Shaping a nanobody against bacteriohemerythrin

A leucine sits on a helix of bacteriohemerythrin, from an uncultured Desulfovibrio species, with other nonpolar side chains beside it and several arginines nearby. This patch is the target site, and the binder is a nanobody.

Target sequence: MTPDDIQWVREYAVGVDSIDNAHRELFAIVRRLHIITEQEKRYQWVAEEGIKYLKRYALKHFEDEEAYMRAIRYPGLPGHLLQHEGFRTRVLPRVEGHLAAAGYSPDAIQRFLTILRLWITRHILVHDKNIRPEGADTDTAAESRAKHNTF

Starting binder sequence: QLQLQESGPGLVKPSETLSLTCTVSGGSVSASYSSWGWIRQPPGKGLEWIGHIFDEILPFYNPSLENRVTISVDTSKNQFSLKLSSVTAADTAVYYCARIVTNGNLRFYVDVRGQGTLVTVSS

Computed backbone of the complex, before any changes:
Amino acid sequence: MTPDDIQWVREYAVGVDSIDNAHRELFAIVRRLHIITEQEKRYQWVAEEGIKYLKRYALKHFEDEEAYMRAIRYPGLPGHLLQHEGFRTRVLPRVEGHLAAAGYSPDAIQRFLTILRLWITRHILVHDKNIRPEGADTDTAAESRAKHNTF
Amino acid sequence: QLQLQESGPGLVKPSETLSLTCTVSGGSVSASYSSWGWIRQPPGKGLEWIGHIFDEILPFYNPSLENRVTISVDTSKNQFSLKLSSVTAADTAVYYCARIVTNGNLRFYVDVRGQGTLVTVSS
């Protein structure tokens, strides 16, 4: 994992200030925890508290994002809720279980943070960038999906 | 050295589920930061990425197949698997299991690949 792999970049912009600000903060928290974990002394207790904060921030952000999508009557809300529910009920508990089983070792913390970052990145690029009011032009969403499927 | 071997039925009936297993030797499916996945090549066509699973936990699927694909890991057998539901003749292909290397921008490449197994979807 390199420092450049941990940052929010302009391509992740959704175009909604509150959402983009929350995404920037999520990446910043993850980046700080990677750095703290690389500094050997006293990292574990700081990392444990930082991971609790990261979780609260992410879950609160999902609630805020869901409220925004309801307010604008986003047609894709049901599918988006399934993504957030999958994170809450499957991804997060499983990565936390692996982290606890490994005793919060530096490697286990880095793996945990990497999984969360990859999930967040995919979620932004595949799902969050589609957020738009009811009746908005869908051609932009199709173009975004095609760009990610060029394998 | 790492080696991958596909196994499973070579013939699957339409509407049923294609199920393949990949046995990993010379390495562990549980290795940190590892990605394990599937690609296929339909007759006369190019390679198509099906999906992969990162670190036993986080799946990434080709959107064109996402509703029909499940990739899972069995650490006790050092294996990972593919299930593709509701198959049609269009799913006839040579299927390869692979170790996949990812970067931070959702790009990836196949680093080690199995020999491939032909799966034919036919009545």

All structures and outcomes here come from computation, and none from an experiment. Numbering is sequential along each chain and follows no antibody scheme.

At the start, the binder's CDR2 loop lays Phe54, Leu58 and Phe60 against that leucine, target Leu118. CDR1 meets target Arg111, while CDR3 reaches target Thr121, Arg122, Leu125 and Phe151. Each mutant is made from the best binder so far, called the working design, and compared with it. The replaced residues are always the binder's.

1. Do tyrosine in place of Leu58 and tryptophan in place of Phe60 help or hurt predicted binding? They hurt. In the working design, Leu58 rests against target Ile115, Leu118 and Trp119, and Phe60 against Leu118 and Arg122. The mutant cannot be placed reliably on the target. The larger rings may crowd this patch, though neither can be blamed alone.

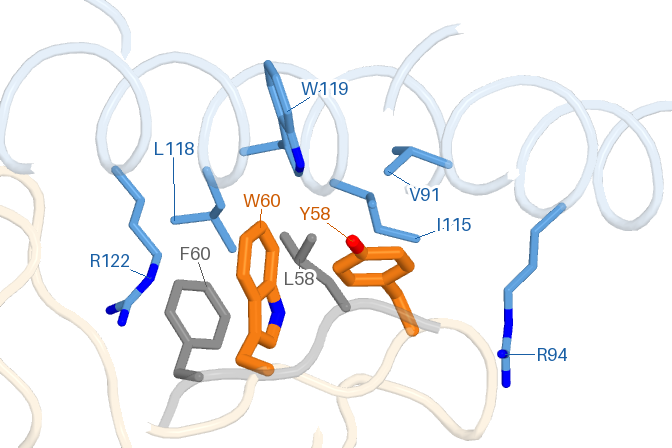
Tyrosine in place of Leu58 and tryptophan in place of Phe60 near target Ile115, Leu118, Trp119 and Arg122, with old side chains gray, new ones orange and target residues blue. Each close-up shows one of several predicted models, with close polar atoms joined by dashes; only those that persist from model to model count as bonds in the text.

2. Were the binder to carry serine in place of Glu56 and tyrosine in place of Ile57, how would it fare? Likely worse than the working design. The Glu56 backbone hydrogen-bonds to target Arg94, and Ile57 fits against Arg94, Val95 and His98. No dependable bound arrangement emerges for the mutant. Tyrosine may be too large for the space that isoleucine fills.

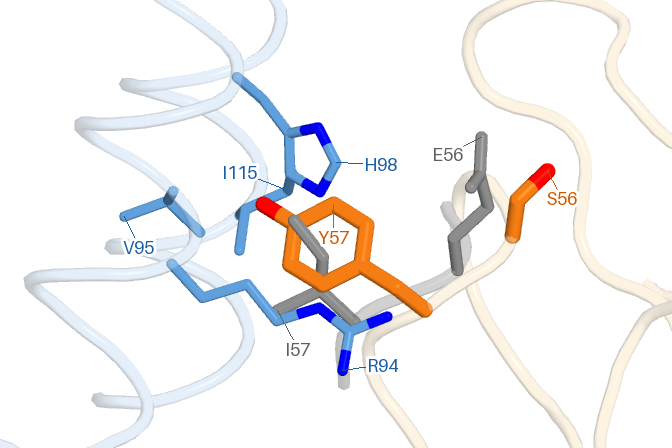
Serine in place of Glu56 and tyrosine in place of Ile57, with target Arg94, Val95 and His98.

3. Is predicted binding better with asparagine in place of Tyr33 and tyrosine in place of Phe54? No, it is about the same. Asparagine gives up Tyr33's contacts with target Gln110, Arg111 and Thr114, including a hydrogen bond to the Arg111 backbone. Tyr54 still covers target Thr114, Ile115 and Leu118, as a similar ring might. Binder Ile57 also leaves target Val95, and binder Phe108 leaves Phe151. The contacts do not explain why these losses cost so little. The working design stays.

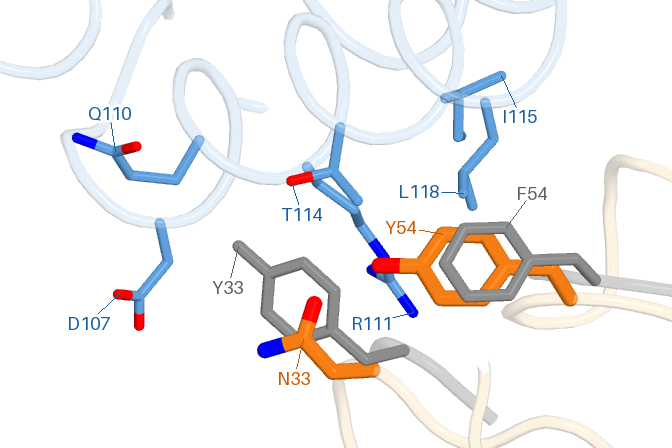
Asparagine in place of Tyr33 and tyrosine in place of Phe54, with target Arg111, Thr114, Ile115 and Leu118.

4. How does predicted affinity change with asparagine in place of Tyr33 and valine in place of Thr102? It holds about steady, and neither is kept. Asn33 only grazes target Arg111, whereas Val102 in CDR3 reaches target Leu118, where threonine has no lasting contact. Binder Asn105 also meets target Tyr12. Gains in CDR3 may offset losses in CDR1.

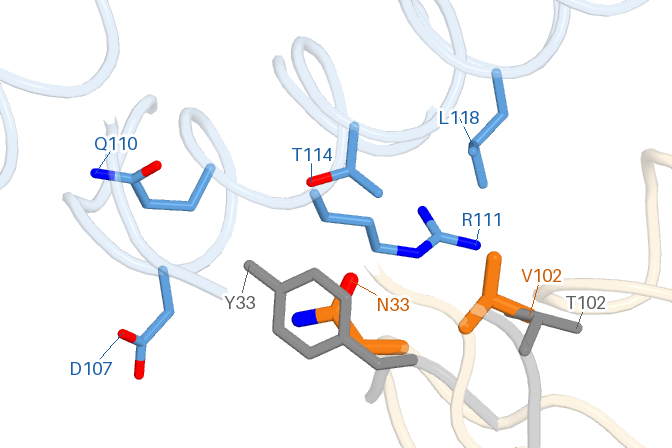
Asparagine in place of Tyr33 and valine in place of Thr102, with target Arg111, Thr114 and Leu118.

5. Do methionine in place of Ile57 and valine in place of Phe60 bring a gain in predicted affinity? No, they reduce it. Ile57 normally lies against target Arg94, Val95 and His98, and Phe60 against Leu118 and Arg122, but the mutant's position is uncertain. A flexible chain at 57 and a shorter one at 60 may together loosen the fit of CDR2.

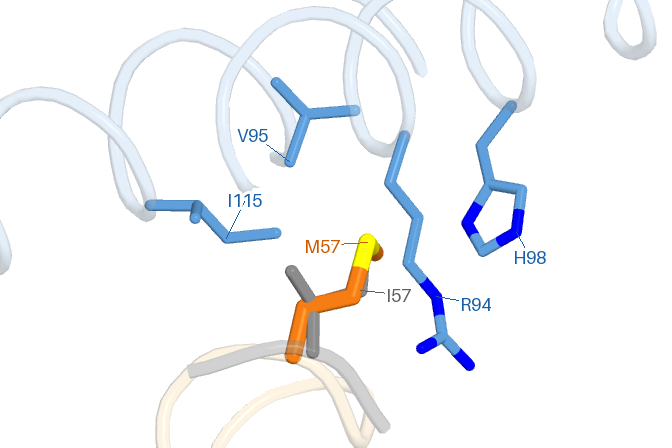
Methionine in place of Ile57, with target Arg94, Val95, His98 and Ile115.

6. Do glutamate in place of Tyr33 and tyrosine in place of Ile57 help or hurt modelled binding? They hurt. Glutamate could in principle pair with target Arg111, which Tyr33 touches, but no trustworthy complex is predicted. Both mutants with Tyr57 so far fare worse, hinting that the surface at target Val95 and His98 suits a smaller side chain, although neither isolates that replacement.

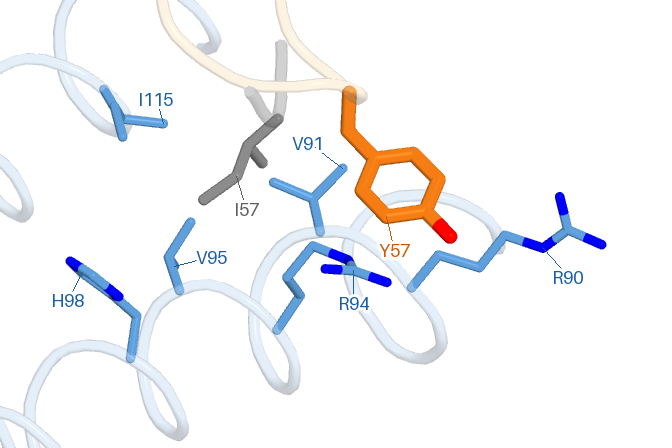
Tyrosine in place of Ile57, with target Val91, Arg94, Val95 and His98.

7. How would the binder fare with tyrosine in place of Gly104 and alanine in place of Leu106? Likely better, and this mutant becomes the working design. Gly104 only brushes target Tyr12, Arg117 and Thr121, while Tyr104 leans on Asp5 and forms a backbone hydrogen bond to Arg117. Ala106 keeps leucine's contacts with target Thr121 and Arg122 but loses Leu125. The whole binder shifts: its Trp49 meets target Arg122, its Leu58 meets Val91, and its Ile57 backbone bonds to Arg94, while CDR1 loosens at Arg111. The benefit may lie in this reseating as much as in either side chain.

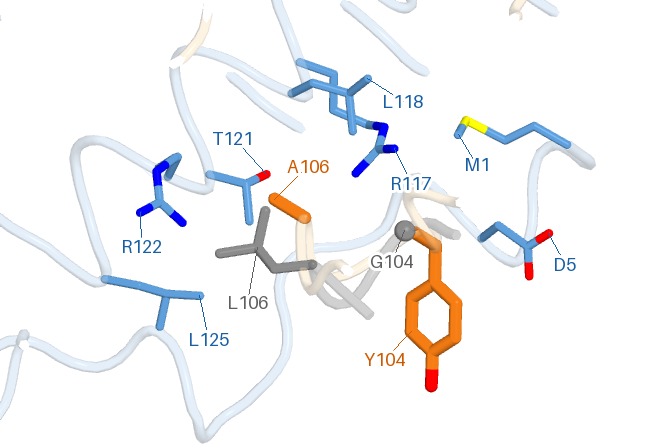
Tyrosine in place of Gly104 and alanine in place of Leu106, with target Asp5, Arg117, Thr121, Arg122 and Leu125.

8. Is computed binding better with tyrosine in place of both Phe60 and Asn105? No, it is worse. Phe60 now touches target Leu118, Trp119 and Arg122, and Tyr60 keeps only Trp119. Tyr105 lies against target Val9 and Tyr12 but lacks asparagine's hydrogen bond to Tyr12. Binder Trp49 also parts from target Arg122. Any of these losses could contribute.

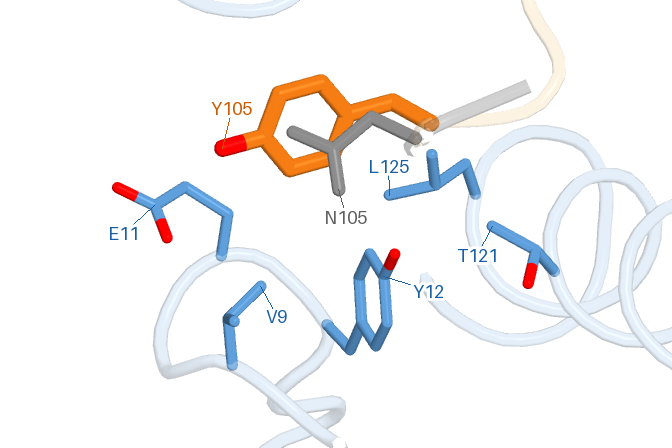
Tyrosine in place of Asn105, with target Val9, Glu11 and Tyr12.

9. What happens to predicted affinity with proline in place of Ser32 and serine in place of Glu56? It rises sharply, and both are carried forward. Ser32 and Glu56 only skim target Arg111 and Arg94 respectively, and neither new residue holds a steady contact, so the contacts do not explain the gain. Proline restricts the backbone and might steady CDR1, but its share cannot be separated from serine's.

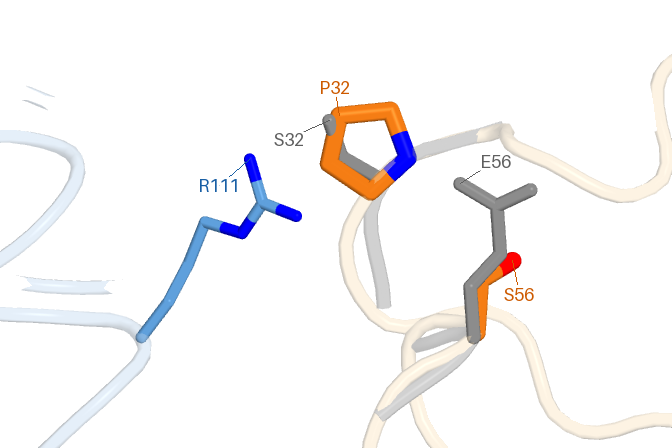
Proline in place of Ser32 and serine in place of Glu56, with target Arg111.

10. Does threonine in place of Phe60 bring a gain in predicted affinity? No, it is essentially unchanged, and Phe60 stays. The ring covers target Leu118 and Trp119, whereas threonine touches Arg122, and binder Asn105 settles back against target Tyr12. In this working design, an aromatic ring at 60 appears dispensable.

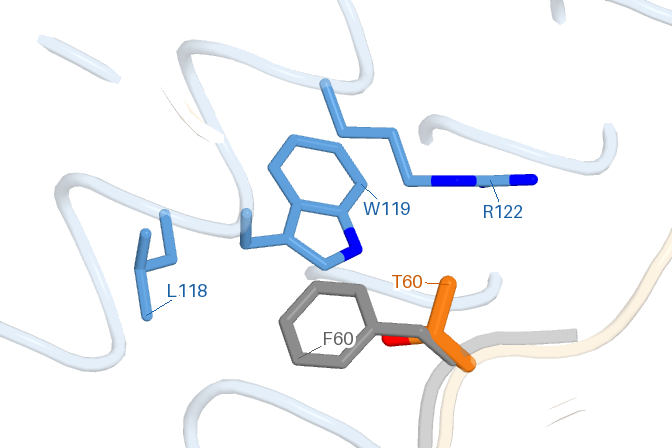
Threonine in place of Phe60, with target Leu118, Trp119 and Arg122.

11. Do asparagine in place of Asp55 and leucine in place of Tyr109 help or hurt predicted binding? They hurt badly. Asp55 forms a salt bridge with target Arg111, and Tyr109 rests on target Thr150. The mutant has no reliable placement. Asparagine keeps aspartate's shape without its charge, so losing the salt bridge is a plausible cause, though the missing ring at 109 may matter too.

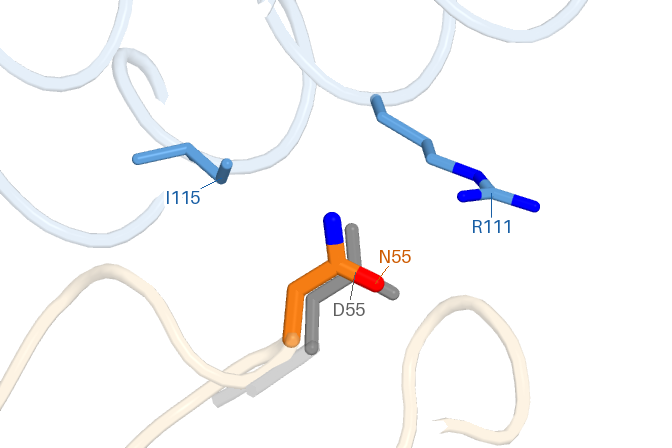
Asparagine in place of Asp55, with target Arg111 and Ile115.

12. Were the binder to carry leucine in place of Tyr33, how would it fare? Likely far worse than the working design. Leucine touches the same target residues, Arg111 and Thr114, while binder Leu47 in the framework loses target Phe151. These contacts hardly account for so large a drop. A flat ring may suit the arginine better in this design, although the earlier mutants with Asn33 hold level without one.

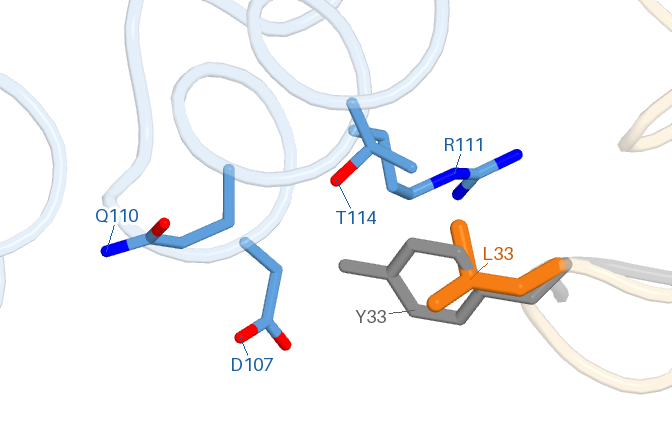
Leucine in place of Tyr33, with target Gln110, Arg111 and Thr114.

13. Is predicted binding better with leucine in place of Ile57? No, it is worse. Leucine keeps the backbone hydrogen bond to target Arg94 and the contacts with Val95, His98 and Ile115, and adds packing against Arg94. Binder Ser56 gains a backbone bond to that arginine, while binder Leu47 loses target Phe151. The contacts offer no clear cause, but the two side chains are isomers, which suggests that the position of the branch matters.

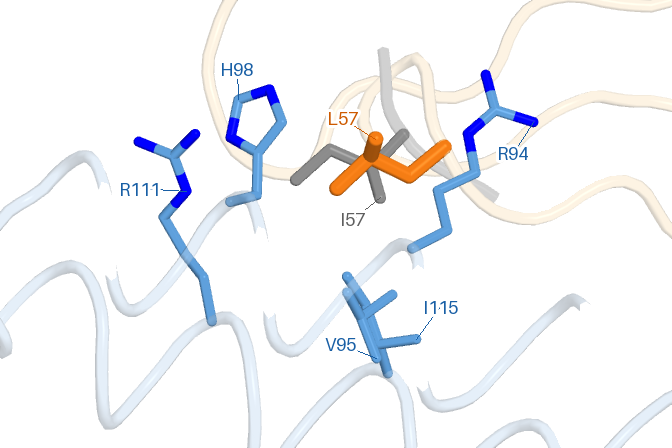
Leucine in place of Ile57, with target Arg94, Val95, His98 and Ile115.

14. How does predicted affinity respond to valine in place of Thr102? It rises, and valine joins the working design. By now Thr102 touches target Leu118, and valine does likewise. Exchanging a hydroxyl for a methyl preserves the shape and probably gives that leucine a better nonpolar partner. The gain comes even though binder Asn105 loses its hydrogen bond to target Tyr12.

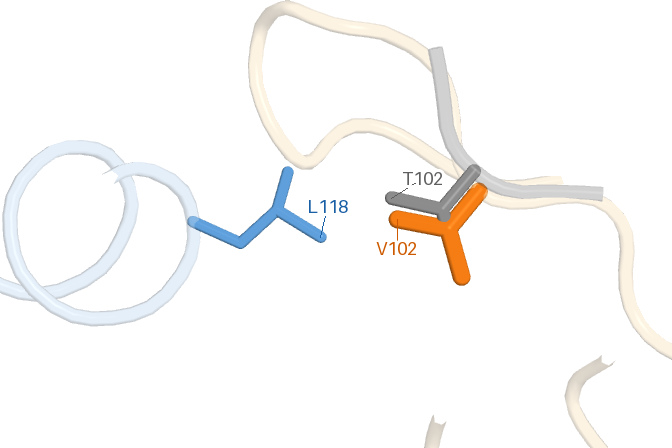
Valine in place of Thr102, with target Leu118.

15. Do leucine in place of Phe54 and aspartate in place of Tyr61 improve computed affinity? No, they reduce it greatly. Phe54 spans target Thr114, Ile115 and Leu118, but leucine reaches only Ile115. Asp61 lacks Tyr61's backbone hydrogen bond to target Arg122. Binder Trp49 also leaves that arginine, and binder Phe60 leaves Leu118. Thinner coverage of this helix seems to outweigh new hydrogen bonds from binder Asn105 to target Glu11 and Tyr12.

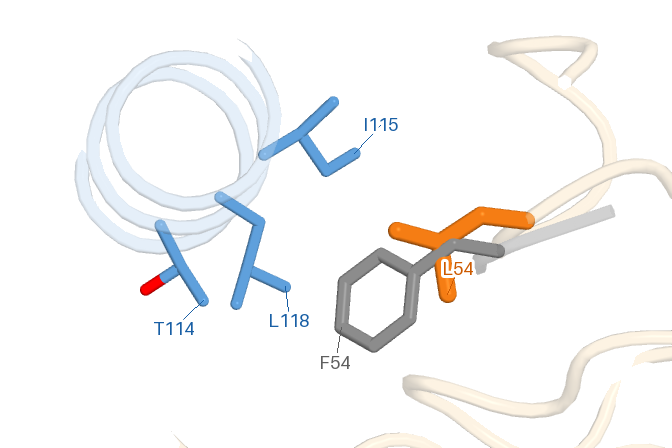
Leucine in place of Phe54, with target Thr114, Ile115 and Leu118.

16. Do tryptophan in place of Val102 and leucine in place of Asn105 help or hurt expected binding? They hurt a great deal. Trp102 still touches target Leu118, and residue 105 moves from target Tyr12 to Glu11. Between them, binder Tyr104 loses both its contact with target Asp5 and its backbone bond to Arg117. The pair may distort CDR3 and pull that tyrosine away.

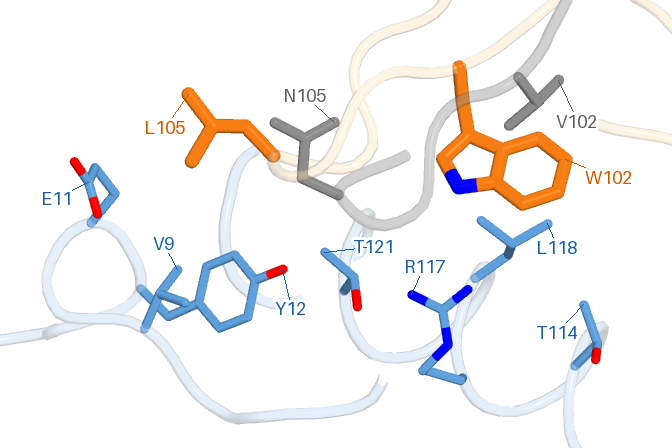
Tryptophan in place of Val102 and leucine in place of Asn105, with target Glu11, Tyr12, Arg117 and Leu118.

17. How would the binder fare with glycine in place of Tyr33 and leucine in place of Phe108? Likely far worse. Glycine has no side chain to take over Tyr33's contacts with target Arg111 and Thr114. Phe108 lies against target Asn149 and Phe151, whereas leucine scarcely reaches Phe151. Removing rings at separate parts of the interface probably weakens both, in unknown proportions.

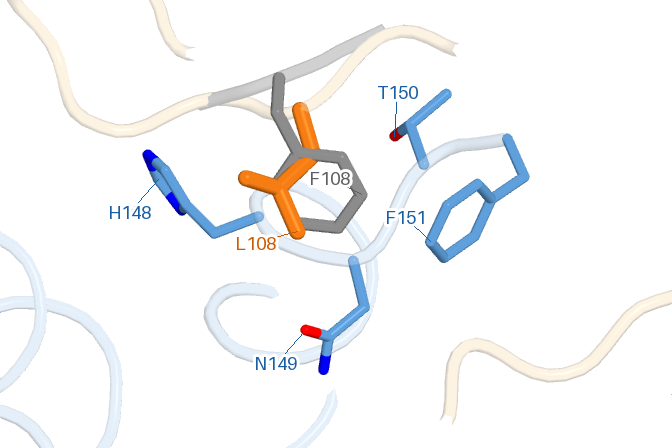
Leucine in place of Phe108, with target Asn149, Thr150 and Phe151.

18. Is predicted binding better with tyrosine in place of Phe54 and threonine in place of Asp55? No, it is much worse. Phe54 covers target Thr114, Ile115 and Leu118, and Asp55 pairs with Arg111, but the mutant finds no convincing position. Because Tyr54 is tolerated in mutant 3, suspicion falls on the lost charge at 55, as in mutant 11, though the surrounding sequence differs.

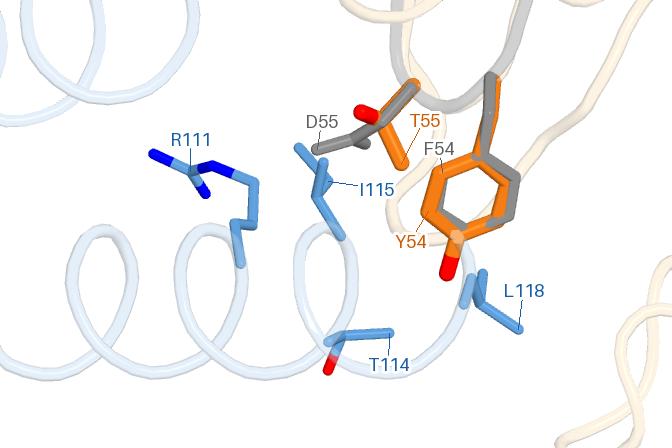
Tyrosine in place of Phe54 and threonine in place of Asp55, with target Arg111, Thr114, Ile115 and Leu118.

The best design overall is mutant 14, which differs from the start by Pro32, Ser56, Val102, Tyr104 and Ala106. It is predicted to bind far better than the starting binder, and its interface is modelled with confidence.

Final binder sequence: QLQLQESGPGLVKPSETLSLTCTVSGGSVSAPYSSWGWIRQPPGKGLEWIGHIFDSILPFYNPSLENRVTISVDTSKNQFSLKLSSVTAADTAVYYCARIVVNYNARFYVDVRGQGTLVTVSS

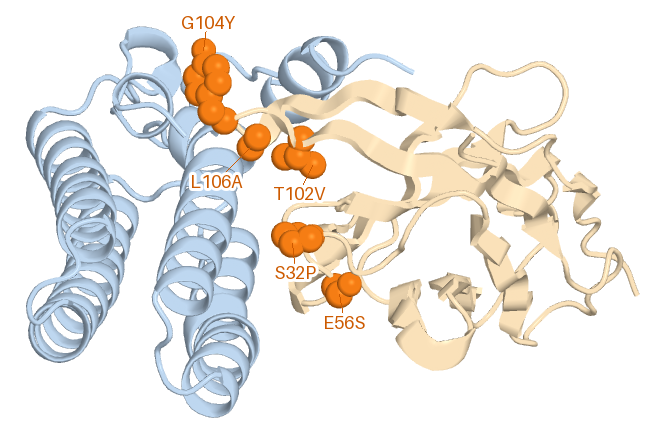
The whole final complex, with the target pale blue, the binder pale orange and the side chains that differ from the start as orange spheres.

Against this target, the predictions favor a close nonpolar fit over Ile115, Leu118 and Trp119 and the neighboring Val91 and Val95. The binder supplies it with an aromatic ring at 54, isoleucine at 57, leucine at 58 and valine at 102, while position 60 accepts threonine as well as phenylalanine. Around this core, the favored design has salt bridges from binder Asp55 to target Arg111, binder Glu66 to target Arg90, and binder Arg107 to target Glu11. Only the first is probed, and always alongside another replacement.

Elsewhere on the binder, the predictions favor keeping Tyr33 beside target Arg111 and Phe108 against target Phe151. They also favor two binder pairs whose members are never tested alone: Tyr104 with Ala106, and Pro32 with Ser56. They argue directly against leucine at binder position 33 or 57. On the weaker evidence of paired replacements, they discourage removing the charge at 55, shrinking the rings at 54 or 108, and putting bulky aromatics at 57, 58 or 102.